The surface covered by the binder lay on YhbY, an RNA-binding protein of ribosome assembly from Eubacteriales. It drew together helical segments, the edge of a strand and loops near the C-terminus, mixing charged side chains with hydrophobic ones. The binder was an antibody Fv. All structures and binding outcomes here were computed predictions, and none was measured in an experiment.

Target sequence: MINGKQRAMLRKMGNRLDPTIQIGKGGINENVINEARRELFDKELVKISVLRNVPESTKQISDEIARQTGAEVVQVIGRKFVLYKRNEEEPIIML

Starting binder: VH: EVQLQQSGPELEKPGASVKISCKASGYTFTDYTMNWVKQSNGKSLEWIGNIIPLFELVSYNQKFKGRATLTVDKSSSTAYMQLKSLTSEDSAVYYCARSELRSLYLLYWGQGTTLTVSS VL: DIQMTQSPASLSASVGETVTITCRASKNINKKLAWYQQKQGKSPQLLVYNANNLAEGVPSRFSGSGSGTQFSLKINSLQPEDFGSYYCQHYEEFPLTFGGGTKLEIK

Structure prediction before any mutation:
């Protein structure tokens, strides 16, 4: 679990990211979860966008993807959110 | 076909600042780490620091912290190293060098930029 | 900071000889060690990474060994193009540091 200082650092880093995963009308599915797992493993920090045709709130989607990937939600802004998961074997972000 | 093309030689006076560029091509700029290395007297190698362009996350050698500034322009795949408050001890060849995100051996090197600081 | 002590500082050898350059770390760096060759007026070039993995395109007469704190670069059957300077570098933690270099001169 990240503390307040670590969260602030991750938010600053996340602000500079472009989304690399997009949640559309298919919602949360196995492909989305697998893609999120791969990106979290590779980069530890990922930004995901939610299309307007998705009925669940961005917060609901972020919480569920975080739960299924073992990630932490760093930030939810509008229809975008940032997830963080430390690569325990070989971390790249030093908090 | 990975190439790191550095800006040309610099001649400066003590107290000035300099900014050296390193333009990357032949790979996805945000997938790797860019390092900066100083070579003094054609021999001594010192790591200045690195930057992860994806996050704009910088790590500095304490020796250079406060004087060196590492930045990137993701849209042009260019890394920059600025050095301020120059002294004659800053006269050296400066290299950019690419490493992986995790394994920090330096596979691709720029051609080097010679900085001369003369009183 | 992890100090890298490289020896010898200079070395003269004949074509066809085998030479060994050593590098000692002040702290356990596991296998996170690289070797570089630098020819006069050129950028360094990676020879070995992870202590014993040859970089692509590097001739097989080069080999690296070691783990922990003691490392070696061996050059079998020296060729004229092997003269120049050699550096070790660790990447266990920040700051990354280099050995002091070995200048290899061919007789």
């Amino acid at each position: 679990m990240i503390n307040g200082k670590q969260r602030a650092m991750l938010r600053k880093m996340g602000n500079r990211l472009d989304p690399t995963i997009q949640i559309g009308k298919g919602g949360i599915n196995e492909n989305v979860i697998n893609e999120a797992r791969r990106e979290l493993f590779d980069k530890e920090l990922v930004k995901i966008s939610v299309l307007r045709n998705v009925p669940e709130s961005t917060k609901q989607i972020s919480d569920e993807i975080a739960r299924q990937t073992g990630a932490e939600v760093v930030q939810v802004i509008g229809r975008k959110f940032v997830l963080y998961k430390r690569n325990e074997e070989e971390p790249i972000i030093m908090l | 076909e990975v190439q790191l093309q550095q800006s040309g030689p610099e001649l400066e006076k003590p107290g000035a600042s300099v900014k050296i560029s390193c333009k990357a091509s032949g790979y996805t700029f945000t997938d790797y780490t860019m390092n900066w290395v100083k070579q003094s007297n054609g021999k001594s190698l010192e790591w200045i620091g690195n930057i992860i362009p994806l996050f704009e996350l910088v790590s500095y050698n304490q020796k250079f912290k406060g004087r060196a500034t590492l930045t990137v322009d993701k849209s042009s795949s260019t890394a920059y190293m600025q050095l301020k408050s120059l002294t004659s001890e800053d006269s050296a060849v400066y290299y950019c060098a690419r490493s992986e995100l995790r394994s920090l051996y330096l596979l691709y090197w720029g051609q080097g930029t010679t900085l001369t600081v003369s009183s | 900071d992890i100090q890298m002590t490289q020896s010898p500082a200079s070395l003269s050898a004949s074509v066809g000889e085998t030479v060994t350059i050593t590098c000692r770390a002040s702290k356990n760096i596991n296998k996170k060690l690289a070797w570089y060759q630098q020819k006069q007026g050129k950028s360094p070039q990676l020879l070995v990474y992870n202590a014993n993995n040859l970089a692509e395109g590097v001739p097989s007469r080069f080999s690296g060994s070691g783990s922990g704190t003691q490392f070696s670069l061996k050059i079998n059957s020296l060729q004229p193009e092997d003269f120049g300077s050699y550096y070790c570098q660790h990447y266990e933690e920040f700051p990354l540091t280099f050995g002091g270099g070995t200048k290899l001169e061919i007789k």

Binder residues carry the prefix H: for the heavy chain or L: for the light chain, and target residues have none. Numbering runs sequentially along each chain, without an antibody numbering scheme. Each variant was made from the template, meaning the best design up to that point.

In the starting model, the heavy chain held the interface. H:Asp31 in CDR-H1 formed a salt bridge with Lys43. In CDR-H2, H:Leu54 and H:Phe55 lay against the patch around Leu17, and H:Glu56 paired with Arg16, whose backbone was hydrogen-bonded by the framework residue H:Lys74. In CDR-H3, H:Leu101 and H:Arg102 rested on Ile92, the arginine also hydrogen-bonding to the backbone of Phe41, Asp42 and Glu90.

The H:L54I/H:E56V variant was built from the starting design and was predicted to be the weaker binder. H:Leu54 had lain against Leu17 and Lys43, and H:Glu56 had paired with Arg16. No reliable pose emerged for the variant. Valine cannot form a salt bridge, and both new residues branch close to the backbone, which may have strained the loop.

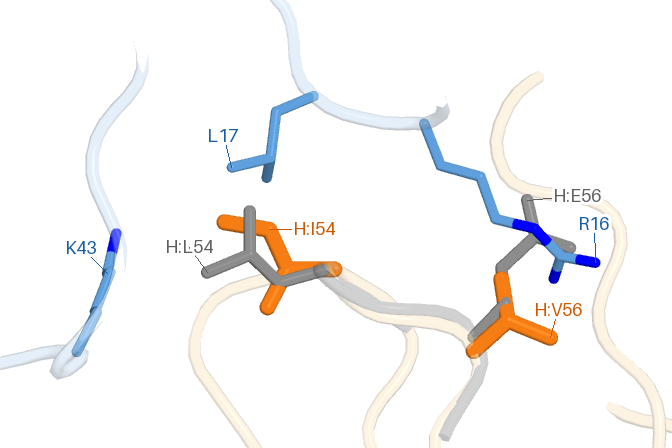
H:L54I/H:E56V near Arg16, Leu17 and Lys43, with old side chains in gray, new ones in orange and target residues in blue. The close-ups each come from a single predicted structure, whose polar contacts are dashed; the text follows the consensus of the predictions, so the two can differ.

Where H:L104K was made in CDR-H3, predicted affinity climbed. Neither leucine nor lysine kept a steady hold on the target, so the contacts did not explain the gain. This variant became the template.

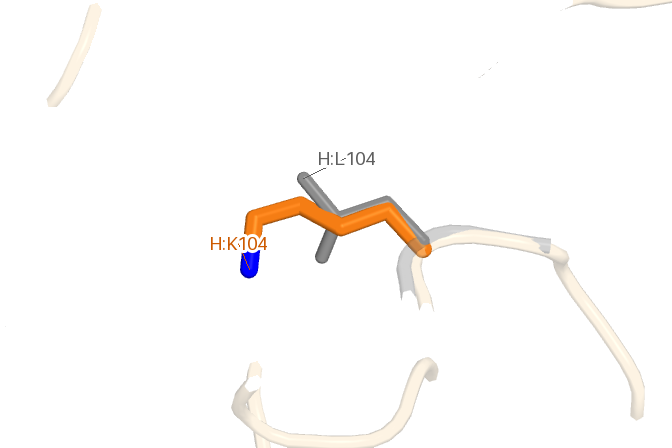
H:L104K, with no target residue close enough to be drawn.

With H:L106F/L:K31S in place, modelled binding rose. These positions, in CDR-H3 and CDR-L1, made no lasting target contact before or after, leaving the cause unclear. Both mutations were carried forward.

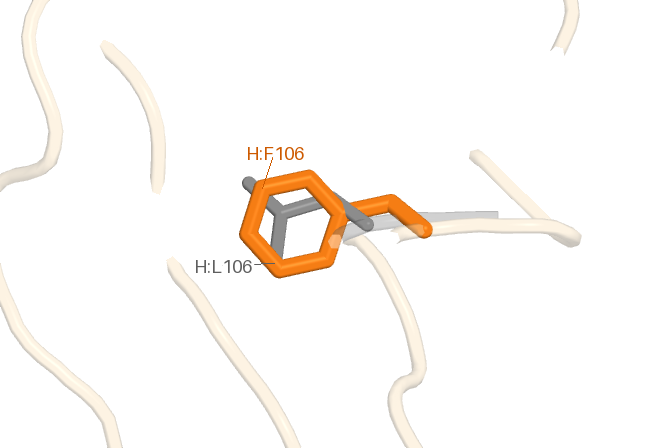
H:L106F, with no target residue near enough to show.

H:I52Y/H:R102E was predicted to bind far more loosely than the template. H:Ile52 in CDR-H2 had only grazed Ile92, whereas H:Arg102 had bonded to the backbone of Phe41, Asp42 and Glu90. The variant could not be placed reliably. Glutamate cannot donate those hydrogen bonds and would bring negative charge to an acidic region, although the bulky tyrosine may also have interfered.

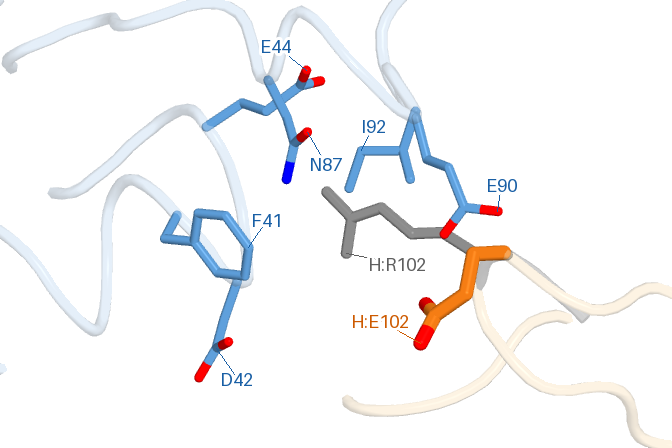
H:R102E laid onto the earlier design's pose, near Phe41, Asp42, Glu90 and Ile92.

In predicted binding, the H:L54R/L:E92K variant was impaired. H:Arg54 still lay along Leu17 and Lys43, as the leucine had, but put a positive charge close to that of Lys43. Repulsion was a plausible cause. The CDR-L3 position stayed clear of the target with either residue, though an indirect effect remained possible.

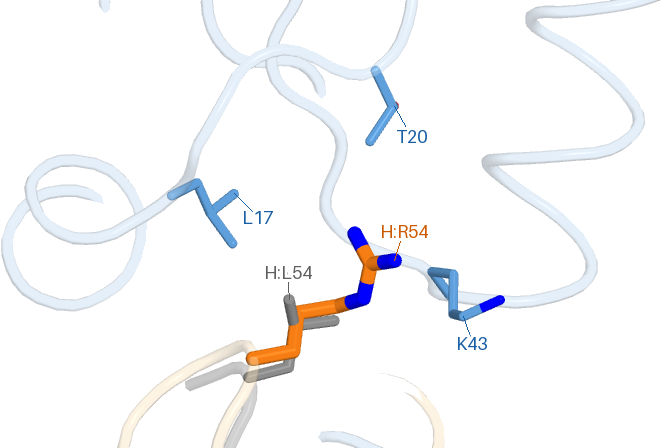
H:L54R beside Leu17, Thr20 and Lys43.

The H:D31L/H:F55L variant came out as a much weaker binder in the prediction. H:Asp31 had paired with Lys43, and H:Phe55 had covered Met13, Leu17, Lys43, Leu45 and Ile93. No trustworthy pose remained. The pair removed a negative charge and shrank a hydrophobic side chain at once, so this variant alone could not show which mattered.

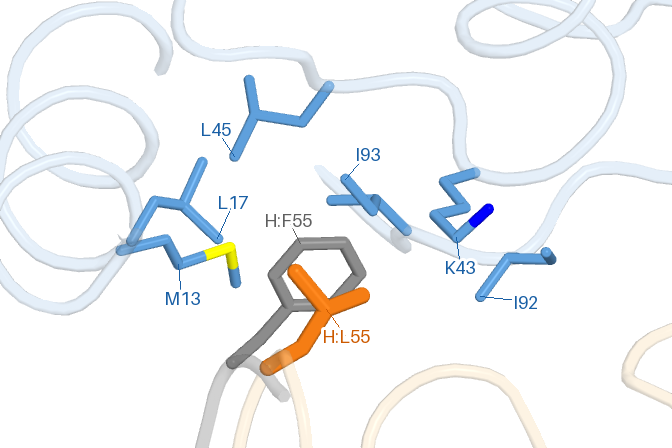
H:F55L among Met13, Leu17, Lys43, Leu45, Ile92 and Ile93.

Where H:D31Y/H:L101R was made, expected affinity dropped steeply, and the binding pose became uncertain. Tyrosine could not replace the salt bridge from H:Asp31 to Lys43. Arginine, taking over from a leucine that had touched Lys43 and Ile92, would add positive charge nearby. Both mutations probably made the binder less welcoming to that lysine.

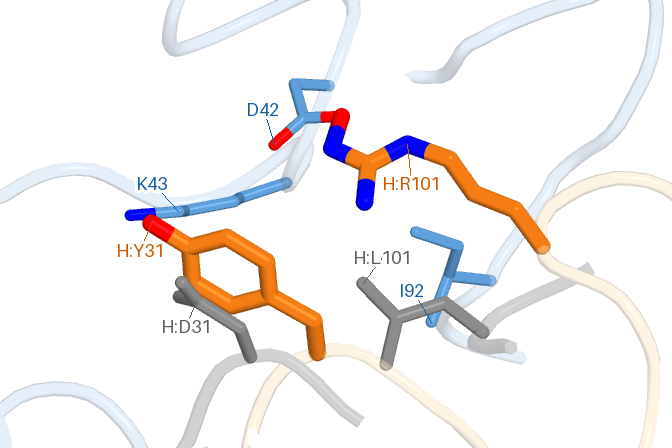
H:D31Y/H:L101R near Asp42, Lys43 and Ile92.

With H:F55Y/H:L57N/L:N30G in place, predicted binding fell sharply. H:Tyr55 kept most of the phenylalanine's neighbours and hydrogen-bonded to the Lys43 backbone. H:Asn57 settled against Met13, which the leucine had only brushed, and L:Phe94 reached Met94, while the mutated CDR-L1 position stayed out of contact. However, H:Leu54 and H:Leu101 left Lys43, and H:Lys74 lost its bond to Arg16. Accommodating the new hydroxyl may have shifted the binder at the expense of other contacts.

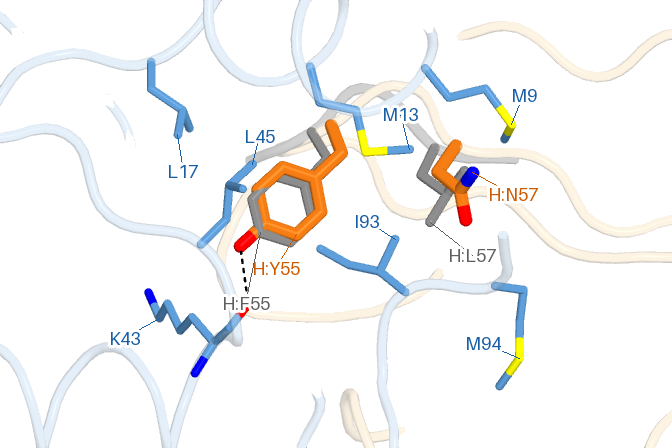
H:F55Y/H:L57N near Met13, Leu17, Lys43, Leu45 and Ile93.

H:L54F/H:F55L/H:L107H was predicted to bind more tightly than the template. H:Phe54 kept Leu17 and Lys43 and extended to Ile92, while the smaller H:Leu55 retained only Leu45 and Ile93. Salt bridges appeared from H:Arg102 to Asp42 and from H:Lys74 to Asp18, although H:Leu101 left Lys43. Position H:107 in CDR-H3 made no steady contact either way.

Moving the aromatic ring one position along may have seated the loop better, though no mutation was tested alone. The result also suggested that H:F55L had not been the main problem when paired with H:D31L. All three mutations entered the template.

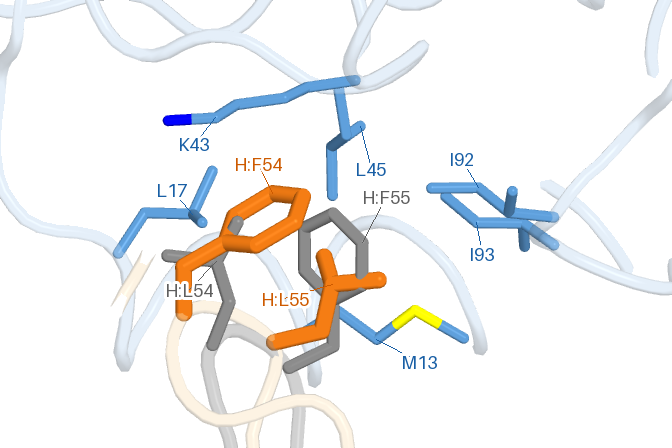
H:L54F/H:F55L near Met13, Leu17, Lys43, Leu45, Ile92 and Ile93.

Binding, as modelled, was severely impaired in the H:F54G variant. Where the ring had spanned Leu17, Lys43 and Ile92, glycine scarcely reached Leu17. H:Leu55 picked up Lys43, but H:Leu101 lost Ile92 and H:Arg102 lost its salt bridge to Asp42. This single mutation suggested that the ring both filled the patch and helped to position CDR-H3.

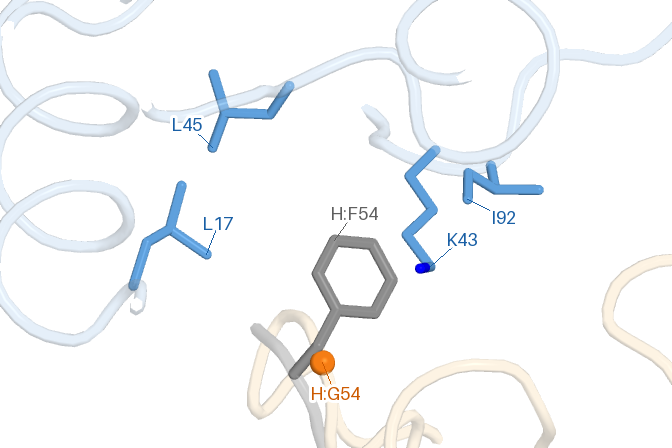
H:F54G near Leu17, Lys43, Leu45 and Ile92.

The H:L55Y/L:F94Y variant was predicted to be by far the weaker binder. H:Tyr55 added Met13, Lys43 and Ile92 to the leucine's contacts and again bonded to the Lys43 backbone, and H:Leu101 regained Lys43. Yet H:Phe54 lost Ile92, and the salt bridges to Asp18 and Asp42 disappeared. Neither residue at L:94 in CDR-L3 held the target. The tyrosine at H:55 seemed to gain its contacts by displacing its neighbours.

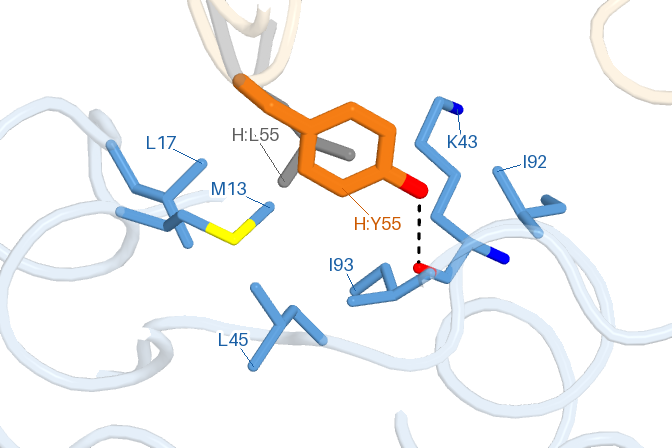
H:L55Y among Met13, Leu17, Lys43, Leu45, Ile92 and Ile93.

Where H:T30K/H:D31S/H:F54P was made, computed affinity plunged, and no dependable pose was found. H:Thr30 in CDR-H1 had skimmed Lys43, H:Asp31 had paired with it, and H:Phe54 had lain against it. The variant added a like charge, removed the opposite charge and traded the aromatic ring for a backbone-constraining proline, any of which could have hurt.

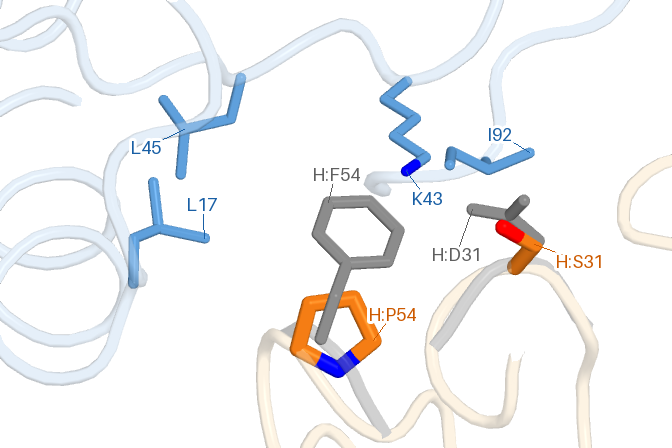
H:D31S/H:F54P laid onto the earlier design's pose, near Leu17, Lys43, Leu45 and Ile92.

With H:T30R/H:L55Q in place, predicted binding fell. H:Arg30 reached Thr20, where the threonine had only skirted Lys43. H:Gln55 gave up Leu45 and Ile93 for a hydrogen bond to the Lys43 backbone. H:Leu57 moved onto Ile93, but H:Phe54 and H:Leu101 lost Ile92, and the Asp42 salt bridge broke. A polar group at H:55 again appeared to be a poor trade for hydrophobic fit.

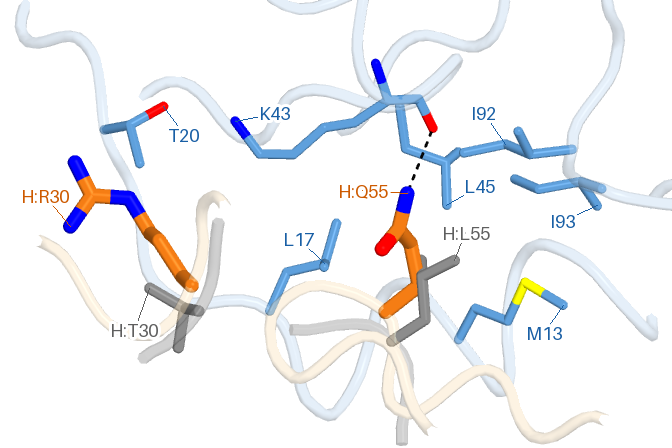
H:T30R/H:L55Q near Thr20, Lys43, Leu45 and Ile93.

H:L55I/H:L57Q was expected to bind more tightly than the template. H:Ile55 kept Ile93 and exchanged Leu45 for Met13. H:Leu57 had made only glancing contact with Met13 and Ile92, but H:Gln57 hydrogen-bonded to the backbone of Ile92 and Met94 and lay against Ile93 and Met94. The salt bridge from H:Lys74 to Asp18 was lost.

Glutamine's amide can both donate and accept hydrogen bonds, which suits an exposed stretch of backbone. That was a likely source of the gain, although the isoleucine may have shared in it. Both mutations joined the template.

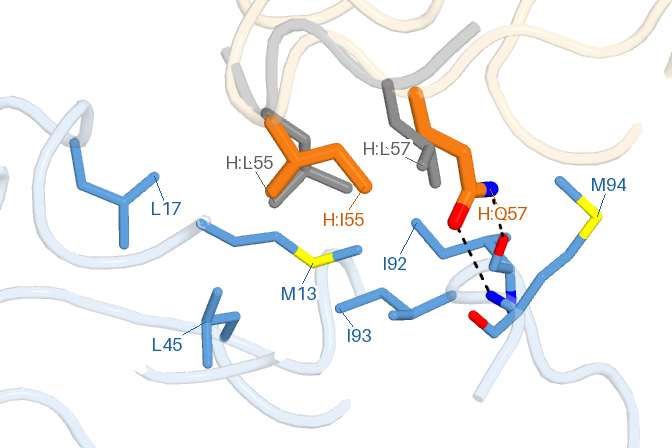
H:L55I/H:L57Q near Met13, Leu45, Ile92, Ile93 and Met94.

In modelled binding, the H:F54L/H:S59G variant was greatly impaired. H:Leu54 kept Leu17 and Lys43 but fell short of Ile92, and H:Arg102 again lost its salt bridge to Asp42. Glycine at H:59 in CDR-H2 gave up the serine's faint contact with Met94. The resemblance to H:F54G pointed to the missing ring, though added backbone flexibility could have contributed.

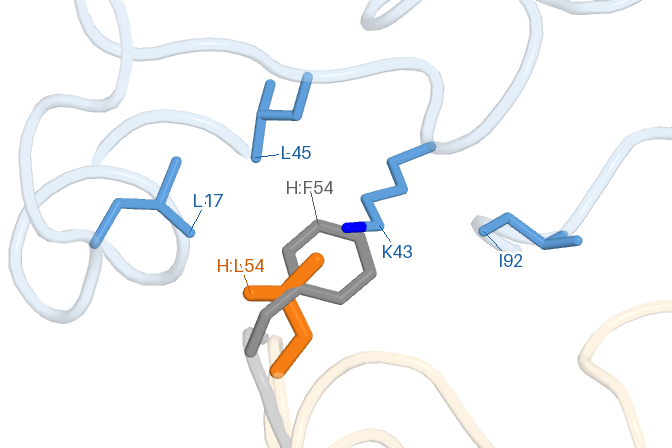
H:F54L near Leu17, Lys43, Leu45 and Ile92.

The H:E56Q variant was predicted to be neither stronger nor weaker than the template. The salt bridge to Arg16 gave way to a hydrogen bond, with the glutamine lying along the arginine. A neutral polar partner thus seemed sufficient here. The template kept its glutamate.

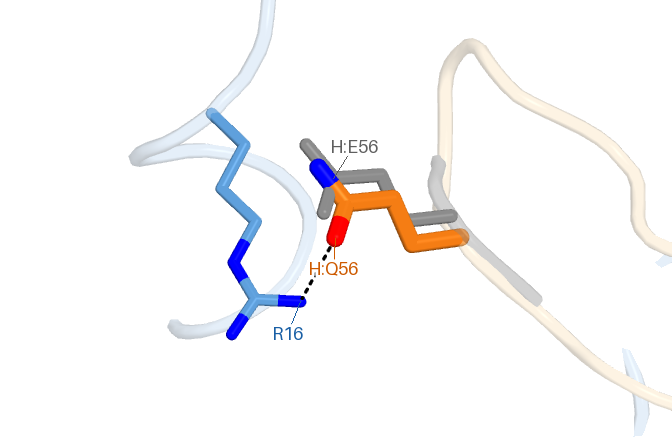
H:E56Q beside Arg16.

Where H:I52Y/H:S59D was made, predicted affinity dropped a long way. H:Tyr52 pressed against Ile92, which the isoleucine had only grazed, while H:Asp59, like the serine, hardly reached Met94. H:Phe54 lost Ile92, and H:Arg102 switched its salt bridge from Asp42 to Glu90. The tyrosine probably crowded the phenylalanine, although the added charge could not be excluded.

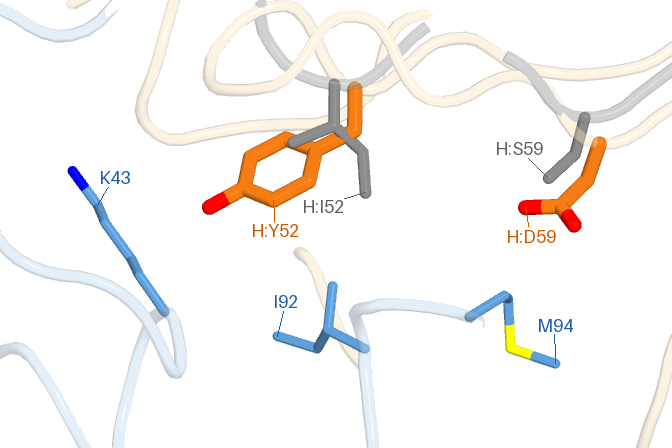
H:I52Y/H:S59D near Lys43, Ile92 and Met94.

The best design overall was therefore the template established by H:L55I/H:L57Q. Relative to the start, it carried H:L54F/H:F55I/H:L57Q/H:L104K/H:L106F/H:L107H/L:K31S. It was predicted to bind far better, with a confidently modelled interface.

Final binder: VH: EVQLQQSGPELEKPGASVKISCKASGYTFTDYTMNWVKQSNGKSLEWIGNIIPFIEQVSYNQKFKGRATLTVDKSSSTAYMQLKSLTSEDSAVYYCARSELRSKYFHYWGQGTTLTVSS VL: DIQMTQSPASLSASVGETVTITCRASKNINSKLAWYQQKQGKSPQLLVYNANNLAEGVPSRFSGSGSGTQFSLKINSLQPEDFGSYYCQHYEEFPLTFGGGTKLEIK

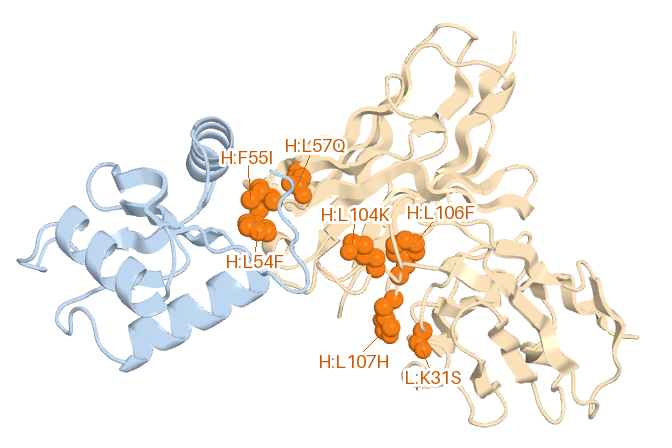
The whole final complex, with the target in pale blue, the binder in pale orange and side chains that differ from the start as orange spheres.

For this target, the predictions favored a hydrophobic centre supplied by CDR-H2: an aromatic ring at H:54 spanning Leu17, Lys43 and Ile92, and a medium-sized aliphatic residue at H:55 against Ile93. H:Leu101 also covered Ile92. Around this centre they favored glutamine at H:57 for the backbone of Ile92 and Met94, glutamate or glutamine at H:56 for Arg16, and aspartate at H:31 for Lys43. H:Arg102 served the acidic region, and its salt bridge to Asp42 was repeatedly lost in variants predicted to be weaker. H:Lys74, never mutated, held the Arg16 backbone.

The predictions disfavored small residues at H:54, tyrosine or glutamine at H:55, tyrosine at H:52, added positive charge near Lys43, and the loss of H:Asp31 or H:Arg102. Apart from the need for a side chain at H:54, these warnings rested on combined mutations and were correspondingly less certain. They also favored some mutations outside the contact surface, for reasons the contacts did not reveal. Within the interface, a new contact tended to accompany better predicted binding only when the arrangement around Lys43 and Ile92 largely survived.